Researcher: An arginine on one helix stands out in this site on the colicin E3-like ribonuclease domain-containing protein from Bacillaceae.

The target sequence is: MPPAERVATVRSKAQEVAKNAGLVKDSKLSKINGRDVYKDPKTGDLYSVDTQHGRFEKTNSKGKHQGEVDFDFMPTKPADASGGHNLKVK

The starting nanobody is: EVQLVESGGGVVQPGRSLRLSCAASGFTLSLTDMSWVRQAPGKGLEWIGDIFSTGLTNYNPSLKSLVTISRDDSTNTLYLQMNSLRAEDTAIYYCAKIGDEPGTSYDLWGKGTLVTVSS

In silico complex, binder last:
């Protein structure tokens, strides 16, 4: 279990980064997935926050994993086709 | 052999600065997410901060103005710079590797290095 302080500080950094990038927090998807989920309103792409590692997991609008990006939106990992990193969208 | 070895601890006077080192063996530090954690006598573990593989640092807000975490990839070494030390900073200081699996805390710990702040 990560420290509560790390979770809080990473969530705060992610919120600032998301706001600056024009992403909008999706409260419904956040509740469904148990983590903060941000949506790009132009593309429908979703960015969920990995508070343990300080990065985003990116999916398409249907929740299919598209890779991992850092807080500068630079790719850090390729898409995982296994489905293990997909987001629930329903 | 995979291990972390902290060094640089000792007795220092209040108000001084100290830099701790954490030498990593058996894995590439820049591909991992790392933390500094401390434990004062008779107290629980206190998170100091992280450095993620991307270089992003993240600090305990109560310590943010007093500490800096850095990494030297060429020597595979993690550092903790501590300034304006106080008696309450007396603790064993550990570096630890953040686990890759969700929900895991730390999957590798150093032995710790003791810092005693005393006049």
């Amino acid at each position: 279990m990560p420290p509560a302080e790390r979770v809080a500080t990473v969530r705060s950094k992610a919120q600032e980064v998301a706001k600056n990038a024009g992403l909008v927090k999706d409260s419904k998807l956040s509740k469904i997935n148990g983590r903060d989920v941000y949506k790009d309103p132009k593309t429908g792409d979703l960015y969920s926050v990995d508070t343990q590692h300080g990065r985003f997991e990116k999916t398409n609008s249907k929740g299919k994993h598209q890779g991992e990006v850092d807080f500068d939106f630079m790719p850090t990992k390729p898409a995982d086709a296994s489905g293990g990193h997909n987001l629930k969208v329903k | 052999e995979v291990q972390l070895v902290e060094s640089g601890g000792g007795v220092v006077q209040p108000g001084r600065s100290l830099r701790l080192s954490c030498a990593a063996s058996g894995f590439t530090l820049s591909l991992t997410d790392m933390s500094w954690v401390r434990q004062a006598p008779g107290k629980g573990l206190e998170w100091i901060g992280d450095i993620f593989s991307t270089g992003l640092t993240n600090y305990n807000p109560s310590l943010k103005s007093l500490v800096t975490i850095s990494r030297d990839d060429s020597t595979n070494t993690l550092y903790l710079q501590m300034n304006s030390l106080r008696a309450e900073d007396t603790a064993i200081y550990y570096c630890a590797k953040i686990g890759d699996e969700p929900g895991t805390s730390y999957d590798l710990w150093g032995k710790g290095t003791l810092v005693t702040v005393s006049s």

Numbering each chain sequentially, with no antibody scheme, how do they meet?

Modeller: The structures and binding effects are all computed, not measured, and may be mistaken. That arginine, the target's Arg6, is surrounded by the binder's Ser35, Trp47, Asp50, Ile98 and Tyr106. CDR3 runs along the target's Gln52 and His53, while CDR2 reaches its Arg55, Asp70 and Phe71. The best design so far serves as the baseline for each variant.

Researcher: Is complex formation favoured or disfavoured by G99E/S105T?

Modeller: Disfavoured, by prediction. In CDR3, Gly99 makes backbone hydrogen bonds to target Gln52 and His53, and Ser105 bonds to the backbone of target Met1. The variant has no reliable pose, so the contacts cannot say which change matters.

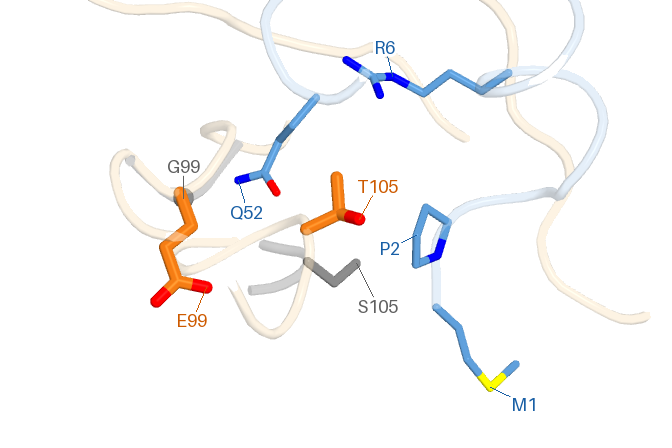
G99E/S105T, with old side chains in gray, new ones in orange, and target Met1, Pro2, Arg6 and Gln52 in blue. Here and below, any dashes link polar atoms that lie close in one sampled model; the text goes by what most predictions agree on, which may be fewer bonds.

Researcher: Is it true that D50E/T54L would leave binding unaffected?

Modeller: No, predicted binding drops. In CDR2, Asp50 forms a salt bridge with target Arg6, and Thr54 rests against target Asp70. A longer acid may fit less well, or leucine may be a poor neighbour for a carboxylate, but the variant's placement is uncertain.

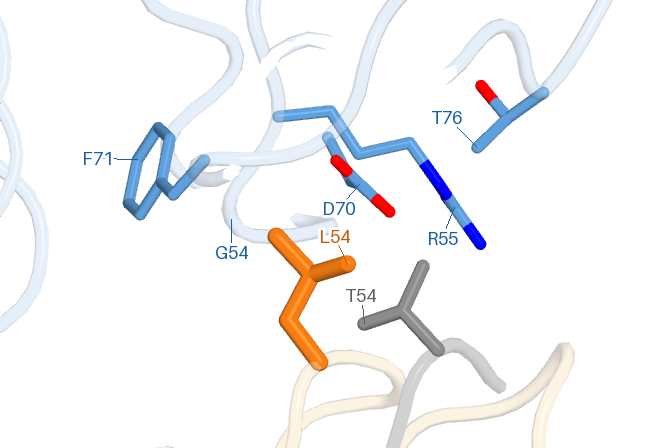
T54L with target Arg55, Asp70 and Phe71.

Researcher: If you tried I98V/D100Y, what would you anticipate?

Modeller: A decline in predicted binding. In CDR3, Ile98 lies against target Arg6 and Gln52, while Asp100 grazes target His53. The variant shrinks one side chain and swaps the other's charge for a ring, with no dependable pose to explain the loss.

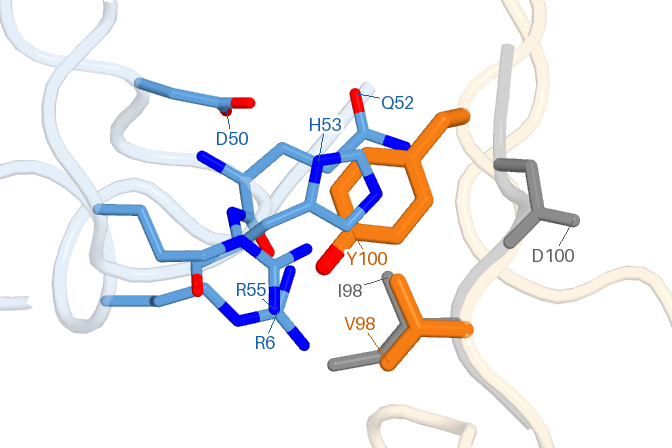
I98V/D100Y laid onto the baseline's pose, with target Arg6, Gln52 and His53.

Researcher: How is the thermodynamic favourability of binding affected by D33R/N58V?

Modeller: It is predicted to go down. Asp33 in CDR1 pairs with target Arg55, and Asn58 in CDR2 hydrogen-bonds to target Thr9. No clear pose emerges. Arginine facing arginine could be repulsive, though valine also gives up a hydrogen-bonding group.

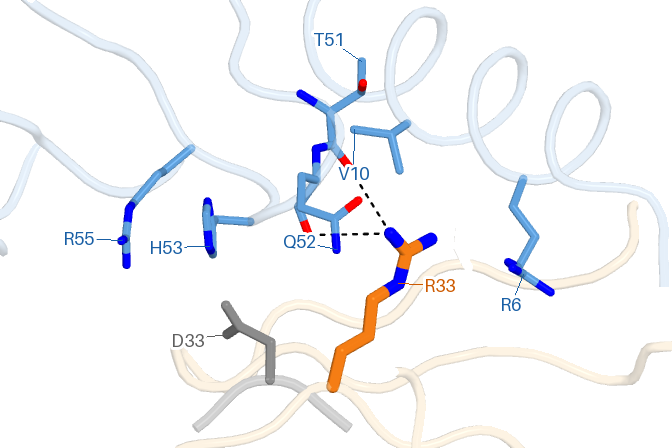
D33R with target Gln52, His53 and Arg55.

Researcher: Does S35L/L56H favour or disfavour the complex?

Modeller: It disfavours it in the model. Ser35 in CDR1 hydrogen-bonds to target Arg6, and Leu56 in CDR2 sits against target Phe71. Losing the hydroxyl or making a hydrophobic contact more polar could each cost something, but the new contacts are unresolved.

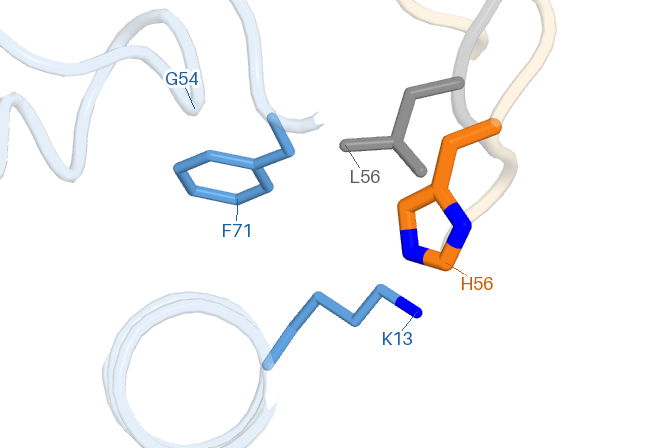
L56H with target Lys13, Gly54 and Phe71.

Researcher: Would D33K/S35D leave binding as it is?

Modeller: No, binding is expected to drop. These CDR1 positions contact target Arg55 and Arg6 respectively. An acid near Arg6 looks reasonable, but lysine replaces the partner of Arg55 with a like charge. Repulsion is only an inference, as the variant cannot be placed reliably. The start remains the baseline.

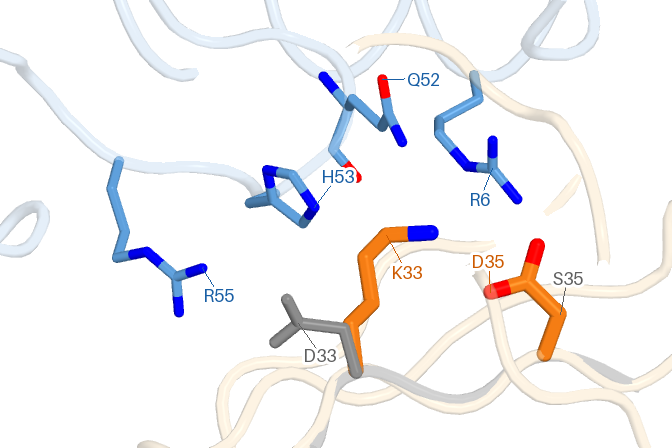
D33K/S35D laid onto the baseline's pose, with target Arg6, His53 and Arg55.

Researcher: What would you anticipate from G99N/S105L?

Modeller: A large predicted improvement, making this the new baseline. In CDR3, Asn99 keeps the backbone bonds to target Gln52 and His53. Leu105 trades serine's bond to target Met1 for packing against Pro2 and Arg6, whose ring and aliphatic stem plausibly suit a nonpolar neighbour. Binder Asp100 also gains a backbone bond to His53, although some contacts lapse, including the bond from binder Ser35 to Arg6. Neither change can take the credit alone.

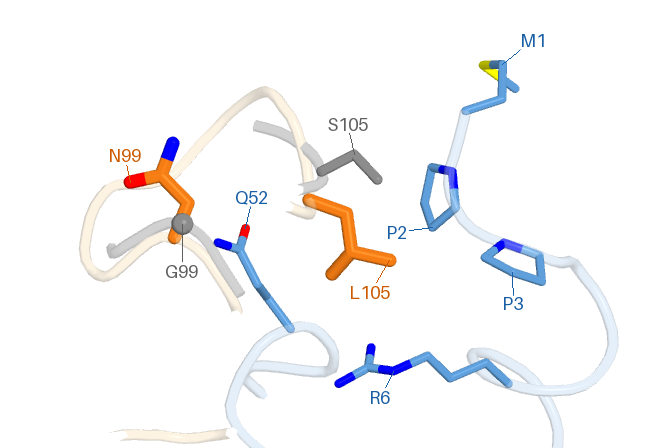
G99N/S105L with target Met1, Pro2, Arg6 and Gln52.

Researcher: What does D100L/L105S do to the favourability of binding?

Modeller: It goes down sharply in the prediction, leaving no trustworthy pose. Binder Asp100 has a backbone bond to target His53, and Leu105 covers target Pro2 and Arg6. Serine probably forfeits that packing, although the new leucine at 100 may contribute.

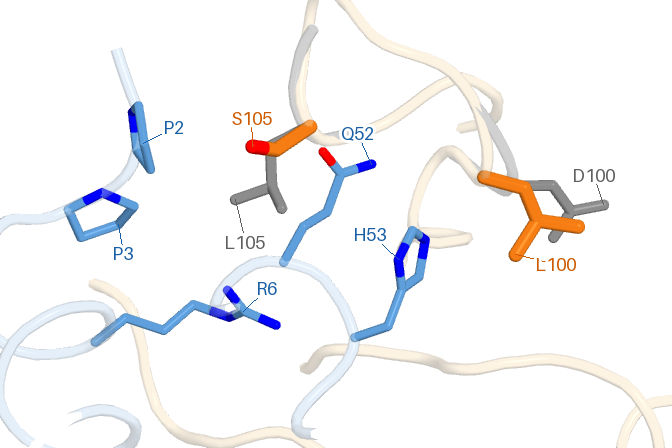
D100L/L105S laid onto the baseline's pose, with target Pro2, Arg6 and His53.

Researcher: Is complex formation favoured or disfavoured by T57S/N58L?

Modeller: Favoured, by prediction, and both changes join the baseline. In CDR2, Asn58 lies against target Thr9 and Lys13, whereas Leu58 meets Val10 and Lys13, and framework Trp47 picks up Thr9. Leucine may better suit this partly nonpolar helix face. Alongside it, Ser57 loses threonine's faint touch on Lys13, and the two effects are not separated.

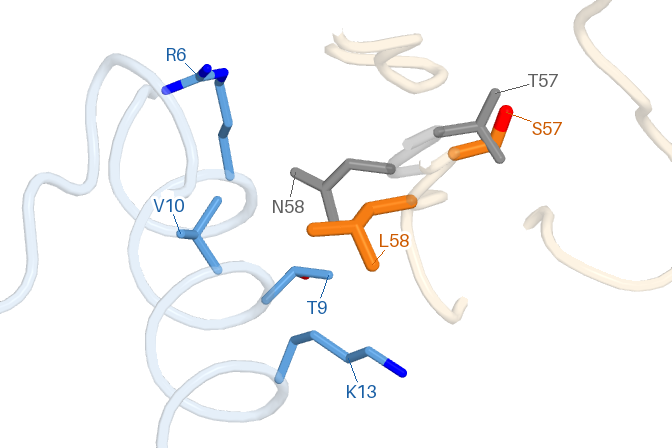
T57S/N58L with target Thr9, Val10 and Lys13.

Researcher: Is it true that F52M/S53W would leave binding unaffected?

Modeller: Yes, essentially, in the model, so the baseline stays. In CDR2, Met52 keeps phenylalanine's contact with target His53 but loses Gly54. Trp53 exchanges serine's hydrogen bond to target Arg55 for packing against target Thr76. Gains and losses may cancel.

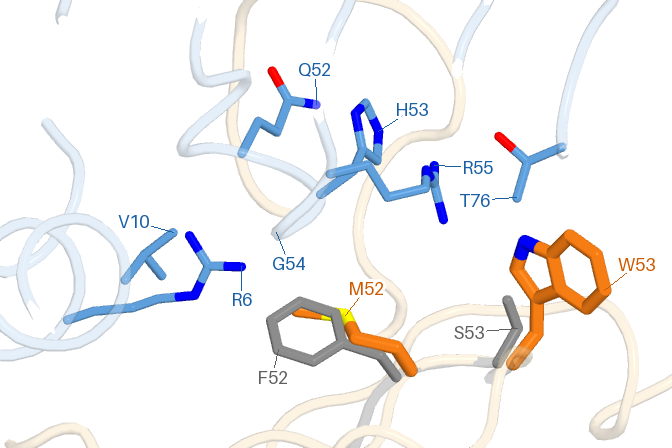
F52M/S53W with target His53, Gly54, Arg55 and Thr76.

Researcher: If you tried D50W/T54H, what would you expect?

Modeller: A steep decline in predicted binding, with no settled pose. Tryptophan removes the binder's salt bridge to target Arg6 and adds bulk there, a likely cause. Histidine replacing threonine beside target Asp70 could also matter.

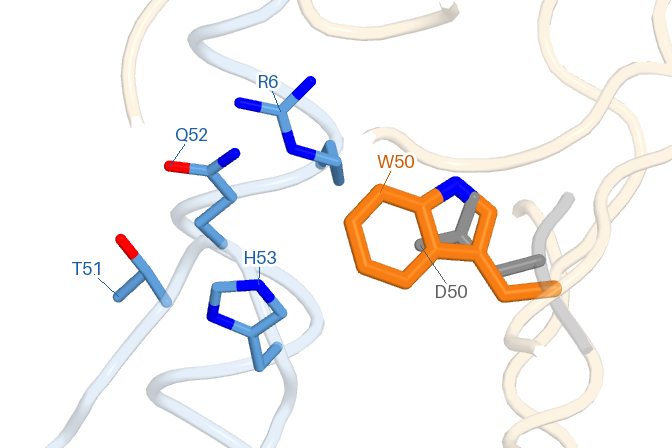
D50W with target Arg6, Gln52 and His53.

Researcher: How does the favourability of binding respond to L56I/E101G?

Modeller: It is computed to go down. Binder Ile56 retains leucine's contact with target Phe71 and adds Asp70, while Gly101 in CDR3 keeps the backbone bond to target Gln52. The contacts don't explain the loss, though glycine might loosen the loop.

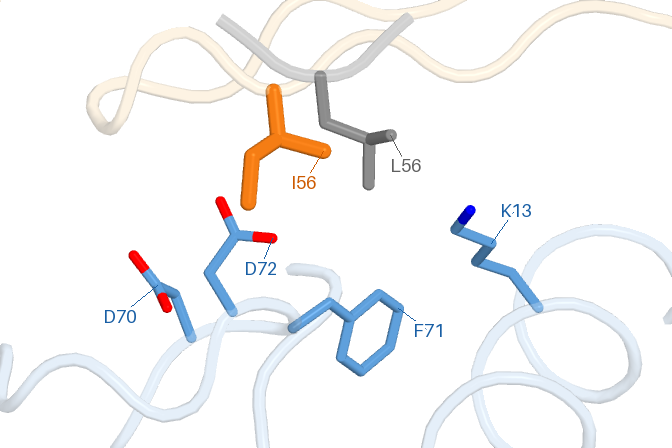
L56I with target Lys13, Asp70 and Phe71.

Researcher: Is the complex favoured or disfavoured by D50E/L105D?

Modeller: Strongly disfavoured, the prediction says. Binder Glu50 keeps the salt bridge to target Arg6. Asp105 replaces leucine's packing on that arginine with another salt bridge, and touches target Met1 and Pro2. Perhaps crowding acids together and stripping their water costs more than the pairing repays.

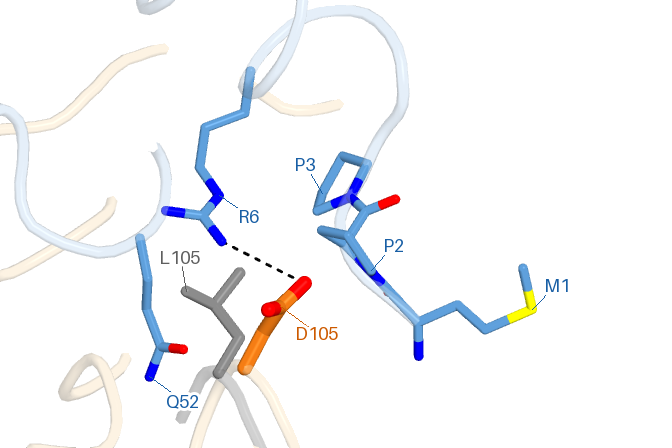
L105D with target Met1, Pro2 and Arg6.

Researcher: Would binding be unaffected by D33H/G103N?

Modeller: Yes, predicted binding is essentially unaffected, and neither change is kept. Binder His33 gives up the salt bridge to target Arg55 and leans on target His53, while CDR3 position 103 only brushes target Gln52 either way. That bridge therefore seems replaceable, and the earlier arginine and lysine variants may have suffered from positive charge or their accompanying changes.

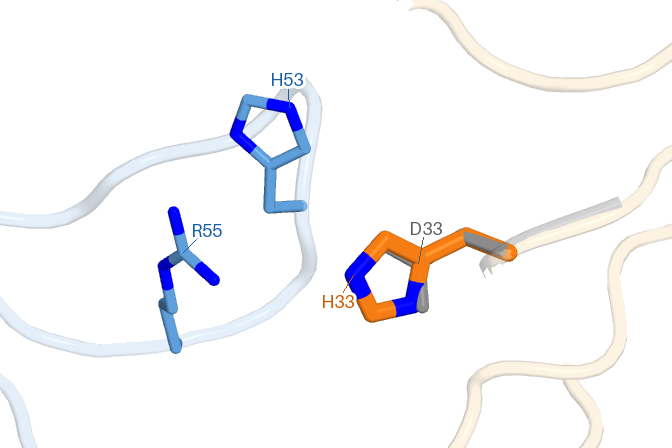
D33H with target His53 and Arg55.

Researcher: What outcome would you anticipate for F52L/D100N?

Modeller: Essentially no predicted change, so the baseline holds. Binder Leu52 only skims target His53 and Gly54, where phenylalanine packs, and Asn100 preserves the backbone bond to His53. Together with the methionine variant, this suggests that binder position 52 can do without a ring.

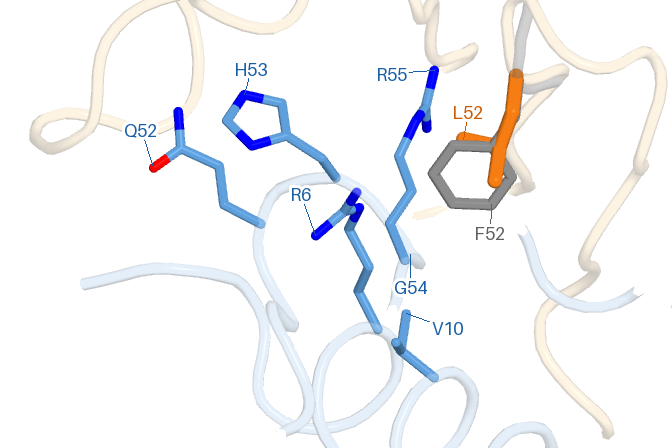
F52L with target His53, Gly54 and Arg55.

Researcher: How is thermodynamic favourability affected by Y59R/N99P?

Modeller: It goes down in the model. CDR2 position 59 stays in marginal contact with target Thr9, and binder Pro99 retains the backbone bonds to target Gln52 and His53, so the contacts offer no explanation. Proline might strain CDR3, or arginine might be unwelcome near a helix bearing positive charges.

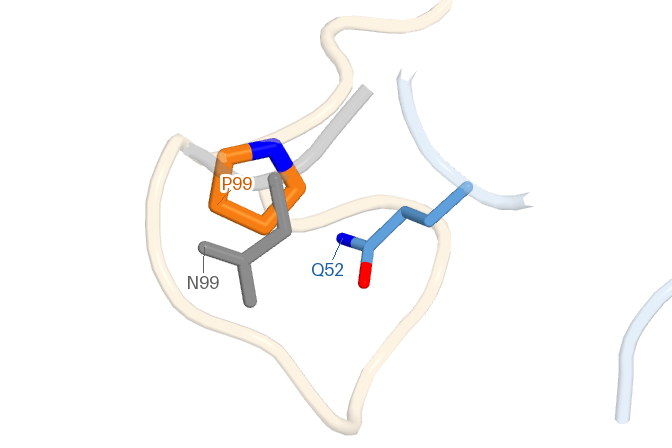
N99P with target Gln52.

Researcher: Does N99Y/D100H favour or disfavour complex formation?

Modeller: Neither; predicted formation is about the same, and the baseline stays. Binder Tyr99 holds the same backbone bonds to target Gln52 and His53, while His100 loses aspartate's backbone bond and scarcely reaches His53. Main-chain bonding may be why position 99 can accept such a different side chain.

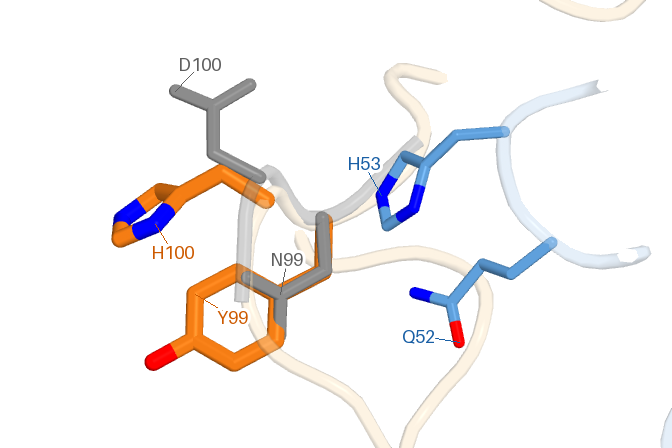
N99Y/D100H with target Gln52 and His53.

Researcher: Is it true that I98V/P102I would leave binding unaffected?

Modeller: No, predicted binding rises, and both changes are kept. In the baseline, these CDR3 residues make only glancing contacts. Now Val98 packs against target Gln52, Ile102 against Gln52 and His53, and binder Leu105 reaches Gln52 too, suggesting a snugger fit around that loop. I98V fares worse when paired with D100Y in the starting design, so valine itself is not established as a gain.

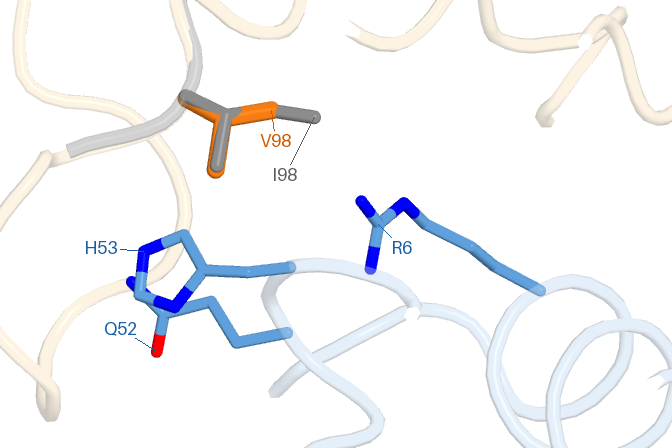
I98V with target Arg6, Gln52 and His53.

Researcher: Which design comes out best overall?

Modeller: The one carrying T57S/N58L/I98V/G99N/P102I/S105L. It is predicted to bind far better than the start, with a confidently modelled interface.

Its sequence is: EVQLVESGGGVVQPGRSLRLSCAASGFTLSLTDMSWVRQAPGKGLEWIGDIFSTGLSLYNPSLKSLVTISRDDSTNTLYLQMNSLRAEDTAIYYCAKVNDEIGTLYDLWGKGTLVTVSS

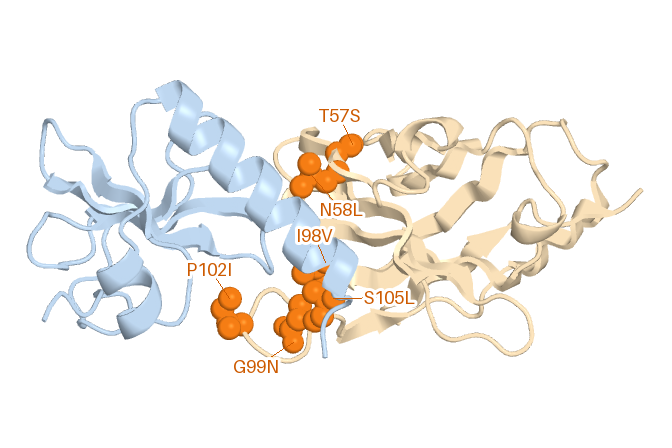
The whole final complex, with the target in pale blue, the binder in pale orange and side chains that differ from the start as orange spheres.

Researcher: What does this target want from a binder?

Modeller: The predictions favour an acid and nonpolar packing around target Arg6: binder Asp50 supplies the salt bridge, with Trp47 and Leu105 alongside. They also favour designs with Leu58 against the target's Thr9, Val10 and Lys13, and Leu56 against its Phe71.

At target Gln52 and His53, they favour backbone hydrogen bonds from CDR3, flanked by aliphatic side chains at binder positions 98, 102 and 105. Binder Asp33 and Ser53 give target Arg55 polar partners, though both appear replaceable, as does binder Phe52.

They lean against positive charge at binder position 33, larger residues at 50, small polar or acidic residues at 105, proline at 99 and glycine at 101. Because every change comes paired with another, each of these preferences is an inference.